A binder for this site must satisfy opposite charges and exposed nonpolar side chains with a single surface. The target, an IrrE N-terminal-like domain-containing protein from Micrococcaceae, presents glutamates and arginines alongside a tryptophan and a loop with hydrogen-bonding groups to spare. All structures and binding outcomes described here are computed predictions, and none comes from an experiment.

The target sequence is: MGVRIEYIEGLTVSGQYFHYERRVEIKAGLAPIVERSVMAHEAAHAELRHQPEDRWCHAIQNERMASAMAGRRLINFHKFMELKGLGVDEKEMAAQLGVARGILRAYTWITAPAWDLAA

The starting design, a 64-residue minibinder, is: QRRRLSLRTILARLARAVERRLGIPVDRLSSRQHRRLYYAAQDILDDGGDDVTDDDIERAARRI

The two are predicted to dock like this:
């Protein structure tokens, strides 16, 4: 998608997408699972064509949607359901799915209609 | 109640703390500051679980 990627030491965020510059900044030195999750999250911003938002509520929604899309790309749904059925905690589930915990939280949120049958 | 402390709740608390500290509305923060808020809230959830205190929020707000 024509996006330039730059790794930056000491970045104050794990990553950020800059729409008009067609650029992603990634914090240098992230653990591999975290880096993969951050890259997928920023790529989701690019795919969704997110632009800078003036309103905090819109910025929040964009972040949630980017994390959810990253989750859909990175998380195998059947493995997710298996782990949920086993009752492992969020930290262990994220580790076994190979994603950052924030990605898992967003994925859980967006897929809830599909698996919350006991409610 | 079966709900856990949510990202939305943490973001709201953090945004209010930042507004108090800086004296400006959260909507006027830069895009980098909005991203710092989002990641700070995620870190709070990762670290605090059920035990997120006002001190946790204030400490995180100082880093925005």
């Amino acid at each position: 998608m024509g996006v330039r990627i730059e790794y930056i030491e000491g970045l104050t965020v794990s990553g950020q997408y800059f729409h008009y510059e067609r650029r992603v900044e990634i914090k240098a030195g992230l653990a591999p699972i975290v880096e993969r999750s951050v890259m997928a999250h920023e790529a989701a911003h690019a795919e969704l064509r997110h632009q800078p938002e003036d309103r905090w509520c819109h910025a929040i929604q964009n972040e949630r949607m980017a994390s959810a899309m990253a989750g859909r790309r990175l998380i195998n749904f059947h493995k997710f359901m298996e782990l949920k059925g086993l009752g492992v905690d969020e930290k262990e589930m994220a580790a076994q799915l190979g994603v950052a915990r924030g990605i898992l939280r967003a994925y859980t949120w967006i897929t809830a209609p599909a698996w919350d049958l006991a409610a | 109640q079966r709900r856990r402390l949510s990202l939305r709740t943490i973001l709201a608390r953090l945004a209010r703390a930042v507004e108090r500290r800086l004296g400006i509305p959260v909507d006027r923060l830069s895009s980098r500051q909005h991203r710092r808020l989002y990641y700070a809230a995620q870190d709070i959830l990762d670290d605090g679980g059920d035990d997120v205190t006002d001190d946790d929020i204030e400490r995180a707000a100082r880093r925005i």

The binder meets the target mainly through its second helix, with help from the first helix and the loop between them. Target residues are identified as such throughout, and all others belong to the binder. Each step modifies the current lead, the best design so far, and is compared with it.

The first step puts valine in place of Ile10, proline in place of Ser31 and aspartate in place of Tyr39. The design ranks far better. On the second helix, Tyr39 lay against target Val13 and Ser14 and hydrogen-bonded to target Glu42. The smaller Asp39 instead bonds to the backbone and side chain of target Ser14, a good match for a carboxylate. Pro31 reaches target Gln16 through a backbone hydrogen bond, while Val10, in the first helix, makes no lasting contact. Arg35 also shifts toward target Val13 and Ser14, and Leu7 meets target Arg64. No substitution can be credited alone, and all three are carried forward.

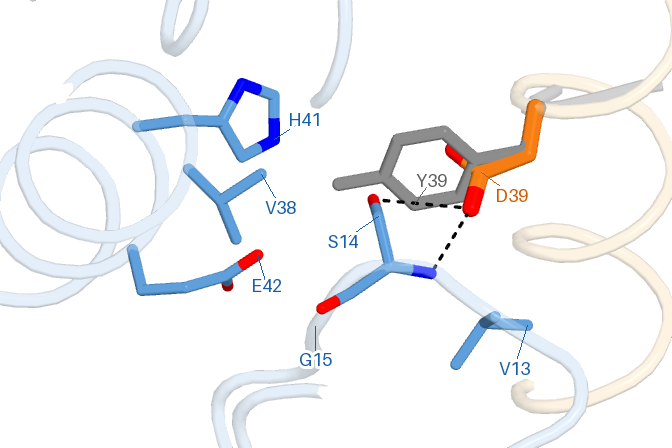
Aspartate (orange) in place of Tyr39 (gray), with target residues including Val13, Ser14 and Glu42 in blue. Only one of the repeated predictions is pictured each time, with dashes for its possible hydrogen bonds; a bond that most other predictions lack is treated as absent in the text.

With asparagine in place of both Asp27 and Arg35, predicted affinity decreases sharply. In the current lead, loop residue Asp27 forms a salt bridge with target Arg55, and Arg35, on the second helix, pairs with target Glu42 and Glu63. The variant cannot be placed reliably on the target, so the loss of these charge pairs is an inferred cause.

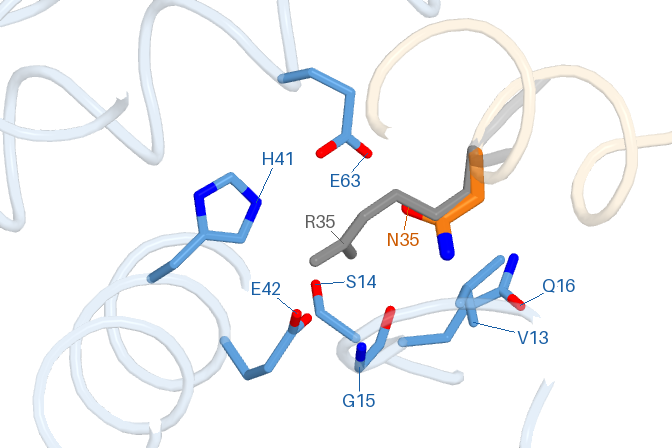
Asparagine in place of Arg35, overlaid on the lead's pose near target Glu42 and Glu63.

Next come isoleucine in place of Leu11, leucine in place of Asp27 and alanine in place of Pro31. This design ranks worse. On the first helix, Ile11 still rests against target Trp56 and Ile60. Leu27, however, gives up the salt bridge and a hydrogen bond to the backbone of target Trp56, and Ala31 only grazes target Gln16. These polar losses seem the likelier cost.

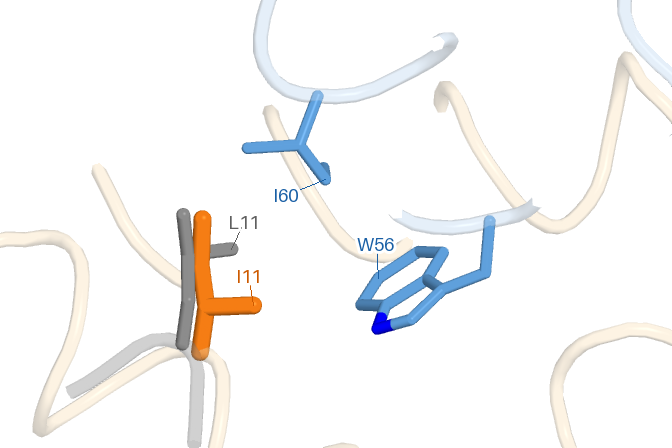
Isoleucine in place of Leu11, beside target Trp56 and Ile60.

Glutamate in place of Asp27, together with asparagine in place of Asp46, is predicted to be very harmful. Asp46, far along the second helix, forms salt bridges with target Arg101 and Arg105, which a neutral amide cannot do. Glu27 keeps its charge but may overreach. No dependable pose is available to separate these explanations.

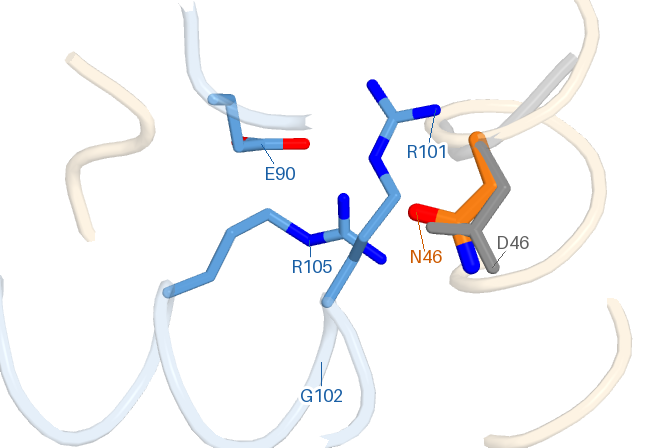
Asparagine in place of Asp46, overlaid on the lead's pose near target Glu90, Arg101 and Arg105.

A variant with tyrosine in place of Arg8 and glutamate in place of both Val26 and Arg32 is predicted to bind much more weakly. Its placement is uncertain, but the old contacts suggest why. Loop residue Val26 lies against target Trp56, an unwelcoming setting for a carboxylate. Arg32, on the second helix, pairs with target Glu25, which would repel a glutamate. Arg8, on the first helix, has no stable partner to lose.

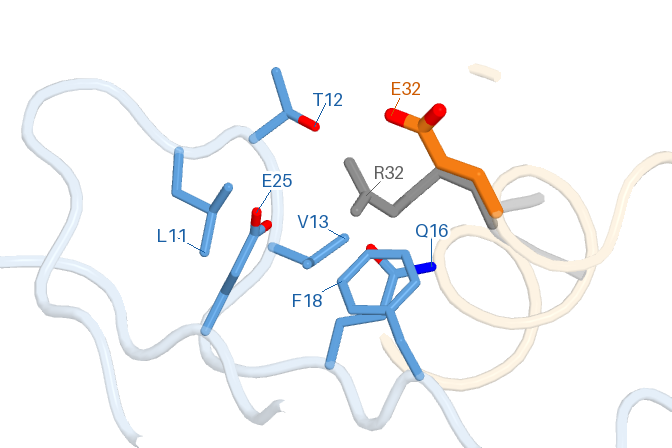
Glutamate in place of Arg32, with target Val13, Gln16 and Glu25.

Glutamate in place of Arg32 returns, now with asparagine in place of Asp39, and predicted affinity is far lower. No clear binding mode emerges. Besides the possible repulsion from target Glu25, an amide at position 39 may accept hydrogen bonds from target Ser14 less well than a carboxylate.

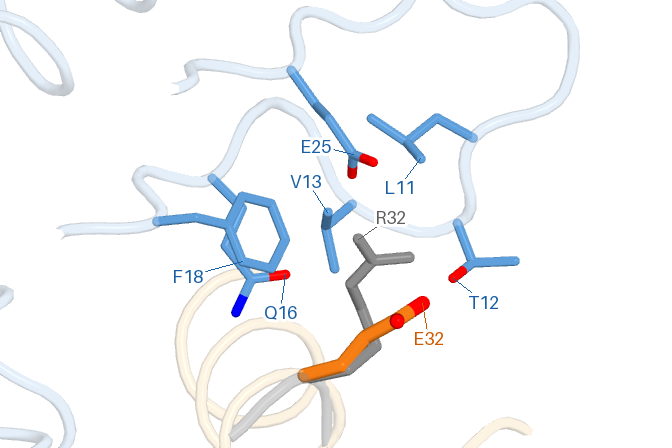
Glutamate in place of Arg32, overlaid on the lead's pose near target Gln16 and Glu25.

Lysine in place of Asp27, with leucine in place of both His34 and Arg35, ranks far worse. The complex is poorly defined. In the lead's arrangement, Lys27 would face the like charge of target Arg55, and Leu35 would offer nothing to target Glu42 and Glu63. Leu34 would also alter the second helix's fit against target Trp56 and Ala59.

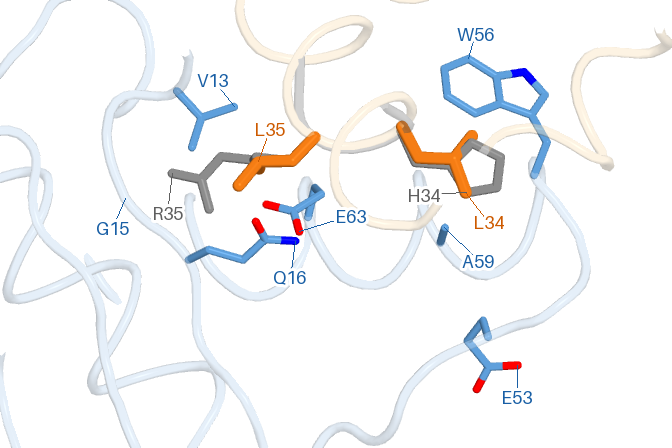
Leucine in place of His34 and Arg35, overlaid on the lead's pose near target Trp56, Ala59 and Glu63.

The next step places glutamate at Asp27, methionine at Asp39 and histidine at Gln42. Predicted affinity decreases greatly, and the binder finds no convincing position. Methionine cannot reproduce aspartate's bonds to target Ser14, and histidine may disturb the hydrogen bonding between Gln42, on the second helix, and target Arg105. The longer Glu27 may also contribute.

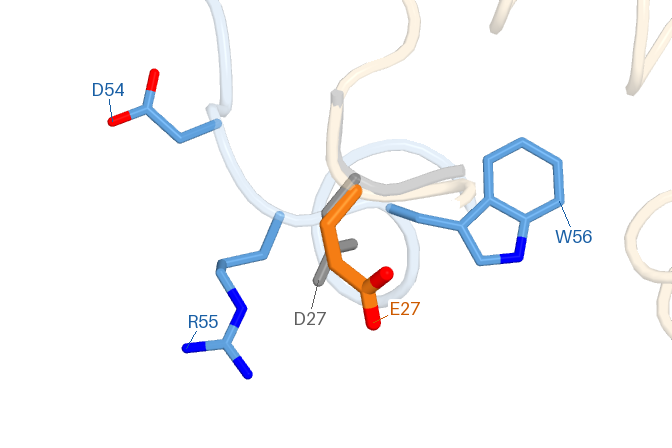
Glutamate in place of Asp27, overlaid on the lead's pose near target Asp54, Arg55 and Trp56.

With glutamate in place of Arg8 and threonine in place of Arg35, the design is predicted to bind far more weakly. Its geometry is unresolved, but threonine is uncharged and probably too short to reach target Glu42 and Glu63. An effect of the charge reversal at position 8 cannot be excluded.

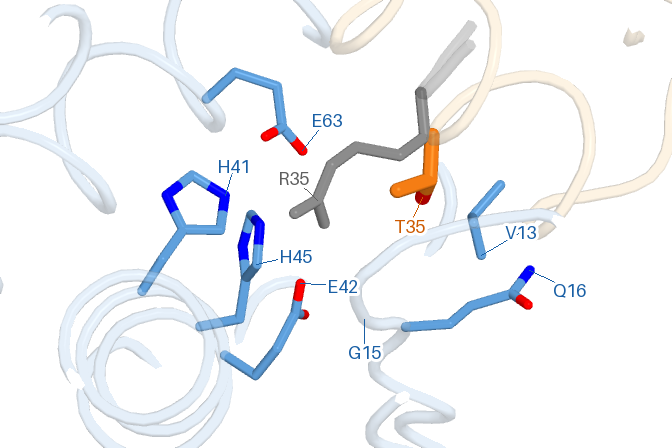
Threonine in place of Arg35, with target Gly15, Glu42 and Glu63.

Asparagine in place of Asp39 and serine in place of Gln42 are together predicted to be very harmful. Both remain polar, yet no trustworthy pose results. The hydrogen bonds to target Ser14 and Arg105 may depend on charge and reach, which polarity alone does not preserve.

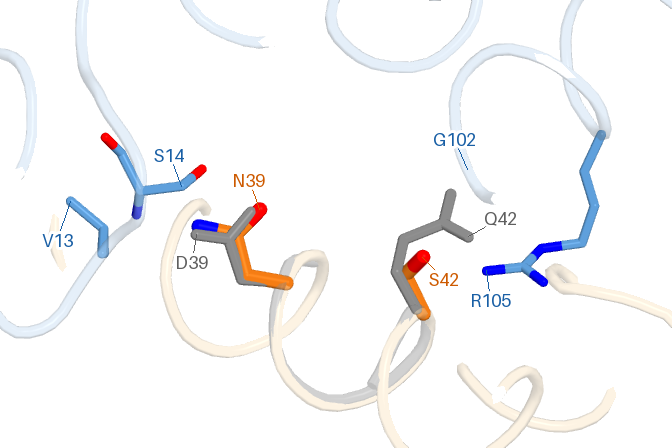
Asparagine in place of Asp39 and serine in place of Gln42, overlaid on the lead's pose near target Ser14 and Arg105.

Glutamate in place of both Leu11 and Asp27, plus leucine in place of Tyr38, gives far lower predicted affinity. The variant has no settled placement. Glu11 would bring charge against nonpolar target Trp56 and Ile60. On the second helix, Leu38 lacks both the ring that lies against target Ile60 and Glu63 and the hydroxyl that bonds to target Ser67. Any of the three substitutions could be responsible.

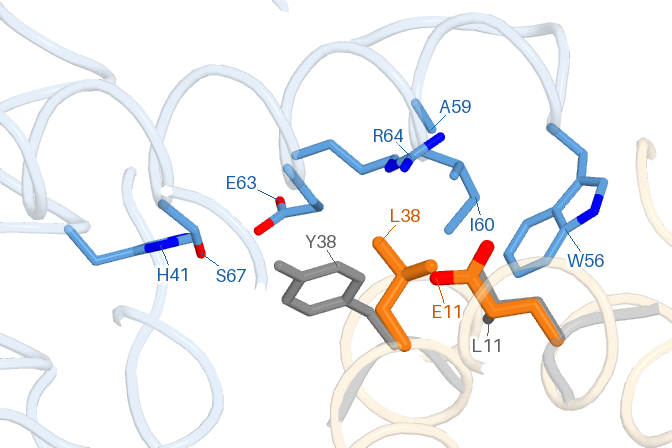
Leucine in place of Tyr38 and glutamate in place of Leu11, overlaid on the lead's pose near target Trp56, Ile60 and Ser67.

Another step combines glutamate in place of Arg32, phenylalanine in place of Asp39 and asparagine in place of Gln42. It ranks far worse. Glu32 abandons arginine's contacts with target Val13, Gln16 and Glu25, and Phe39 trades the bonds to target Ser14 for contact with target His41. Pro31 also loses its hydrogen bond. Since Asn42 still bonds to target Arg105, positions 32 and 39 are the stronger suspects.

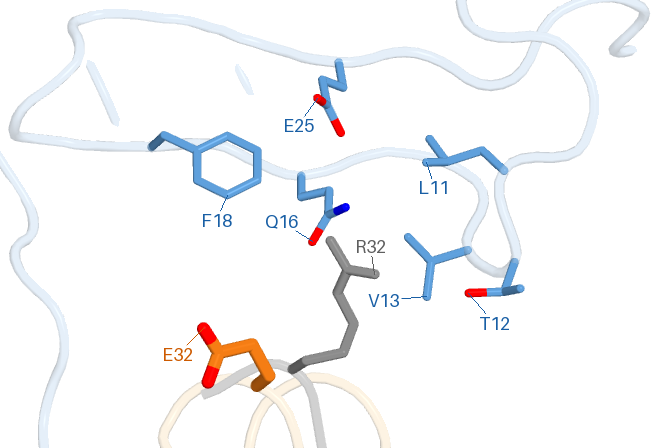
Glutamate in place of Arg32, beside target Val13, Gln16, Phe18 and Glu25.

When histidine takes the place of both Arg4 and Arg36, and glutamine that of Arg8, predicted affinity decreases steeply. Near the amino terminus, His4 loses a salt bridge to target Glu90. On the second helix, His36 keeps contact with target Val13 but loses a hydrogen bond to target Thr12. Gln8 merely brushes target Ile60 and Arg64. The binder also sheds considerable positive charge, so the cause need not be any one contact.

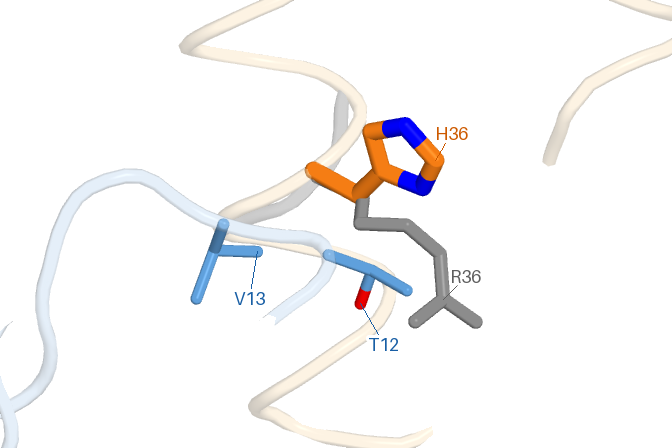
Histidine in place of Arg36, with target Thr12 and Val13.

With tyrosine in place of Arg36 and threonine in place of Asp56, the design is predicted to bind more tightly. The contacts do not explain this. Tyr36 only skims target Thr12 and Val13, where arginine packed and hydrogen-bonded. Position 56, in the third helix, has no persistent contact before or after, and Arg4 loses its salt bridge to target Glu90. That bridge and the bond to target Thr12 thus appear dispensable. Both substitutions join the current lead.

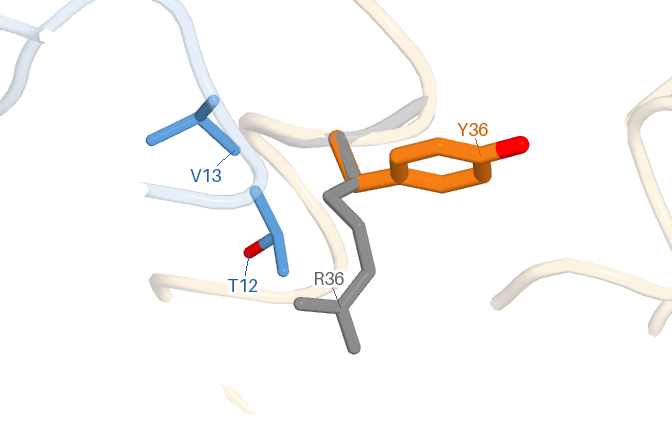
Tyrosine in place of Arg36, with target Thr12 and Val13.

Serine in place of Pro31, paired with aspartate in place of Arg35, ranks far worse. No reliable complex is obtained. Serine was accommodated in the starting design, so suspicion falls on Asp35, which would bring negative charge toward target Glu42 and Glu63.

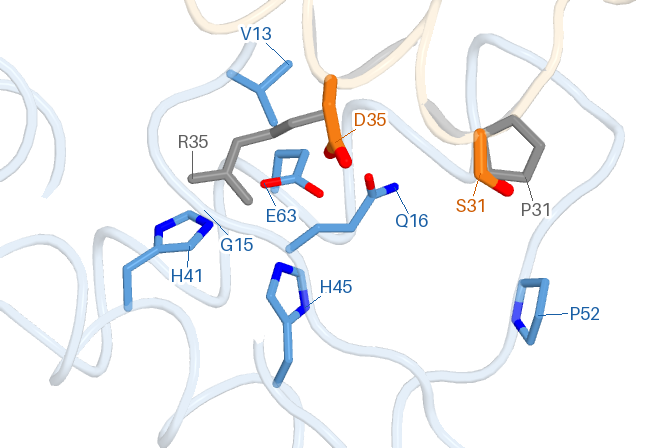
Aspartate in place of Arg35 and serine in place of Pro31, overlaid on the lead's pose near target Gln16 and Glu63.

Glutamate in place of Arg32, threonine in place of Arg35 and alanine in place of Gln42 are predicted to be severely harmful as a set. The pose is indeterminate. Presumably target Glu25, Glu42 and Glu63 all lose their positive partners, while alanine offers target Arg105 no side-chain hydrogen bond.

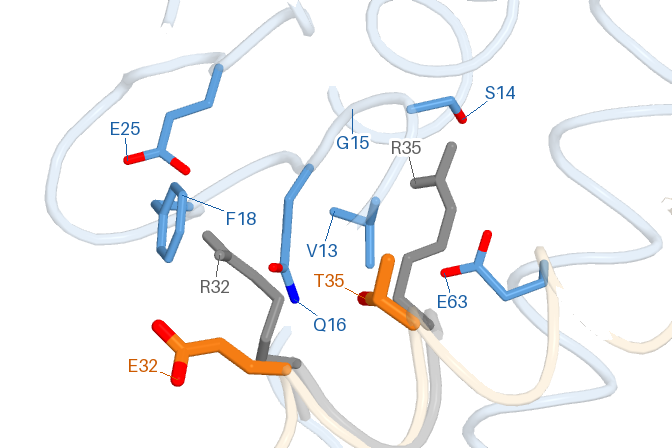
Threonine in place of Arg35 and glutamate in place of Arg32, overlaid on the lead's pose near target Glu25 and Glu63.

For histidine in place of Arg32 with aspartate in place of Tyr36, predicted affinity is much lower. The binding geometry is doubtful. Histidine, shorter and mostly neutral, probably cannot maintain the salt bridge to target Glu25, and Asp36 would set a charge beside nonpolar target Val13.

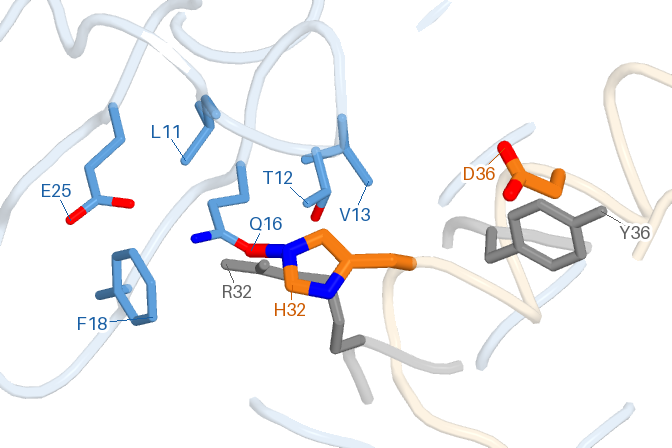
Histidine in place of Arg32 and aspartate in place of Tyr36, with target Thr12, Val13 and Glu25.

A design with alanine in place of Tyr36, isoleucine in place of Leu37 and phenylalanine in place of Asp39 is predicted to bind much more weakly. Ala36 forfeits only glancing contacts, and its neighbour Ile37 stays against target Trp56. Phe39 again exchanges the bonds to target Ser14 for contact with target His41, and Asp27 loses its salt bridge to target Arg55. Bulk at position 39 may therefore unsettle the wider interface.

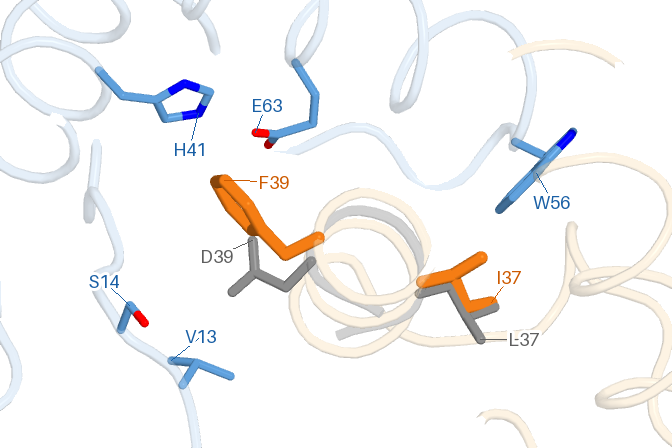
Phenylalanine in place of Asp39 and isoleucine in place of Leu37, with target Ser14, His41 and Trp56.

Lysine in place of both Arg8 and Arg35, with threonine in place of Tyr36, is predicted to be harmless, ranking about the same. Lys35 loses arginine's hydrogen bond to target Ser14 but retains the salt bridges to target Glu42 and Glu63 and the bond to the backbone of target Gly15. This suggests that a long, positive side chain is the essential feature. Lys8 no longer sits near the like charge of target Arg64, and Thr36 just grazes target Val13. The current lead is unchanged.

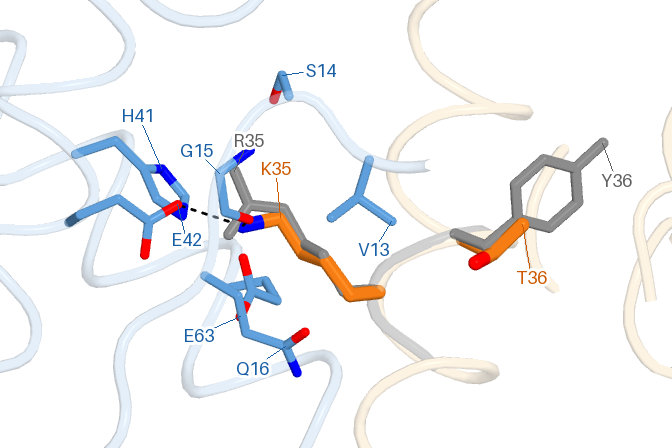
Lysine in place of Arg35 and threonine in place of Tyr36, with target Val13, Gly15, Glu42 and Glu63.

The best design overall carries Val10, Pro31, Tyr36, Asp39 and Thr56. It ranks far better than the start, and its interface is predicted with confidence.

Its sequence is: QRRRLSLRTVLARLARAVERRLGIPVDRLSPRQHRYLYDAAQDILDDGGDDVTDDTIERAARRI

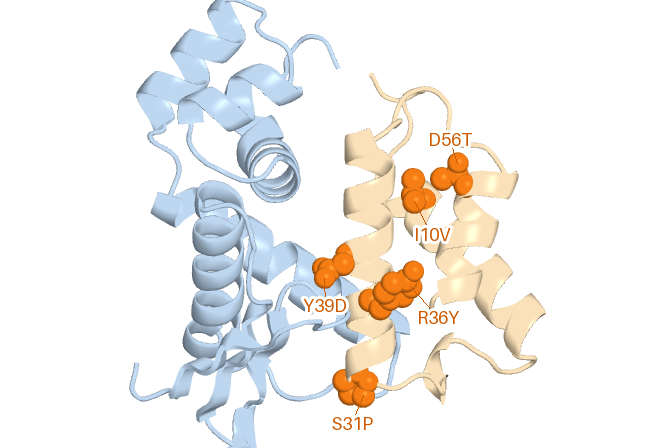
The final complex, with the target pale blue, the binder pale orange and the side chains that differ from the start as orange spheres.

The predictions favor a binder that answers each charged region of this target locally. That means arginine at position 32 for target Glu25, arginine or lysine at 35 for target Glu42 and Glu63, aspartate at 27 for target Arg55, and aspartate at 46 for target Arg101 and Arg105. They also favor a compact carboxylate at 39 for target Ser14, with Pro31 and Gln42 hydrogen-bonding to target Gln16 and Arg105, respectively. The patch around target Trp56 and Ile60 is covered by nonpolar or aromatic side chains at 11, 26, 34, 37 and 38. Position 36 appears more permissive.

Because the substitutions come in groups, these preferences remain inferences. The changes to avoid, on the predicted evidence, are neutralizing or reversing the paired charges, putting an amide or a bulky nonpolar side chain at 39, and placing a carboxylate against the ring of target Trp56.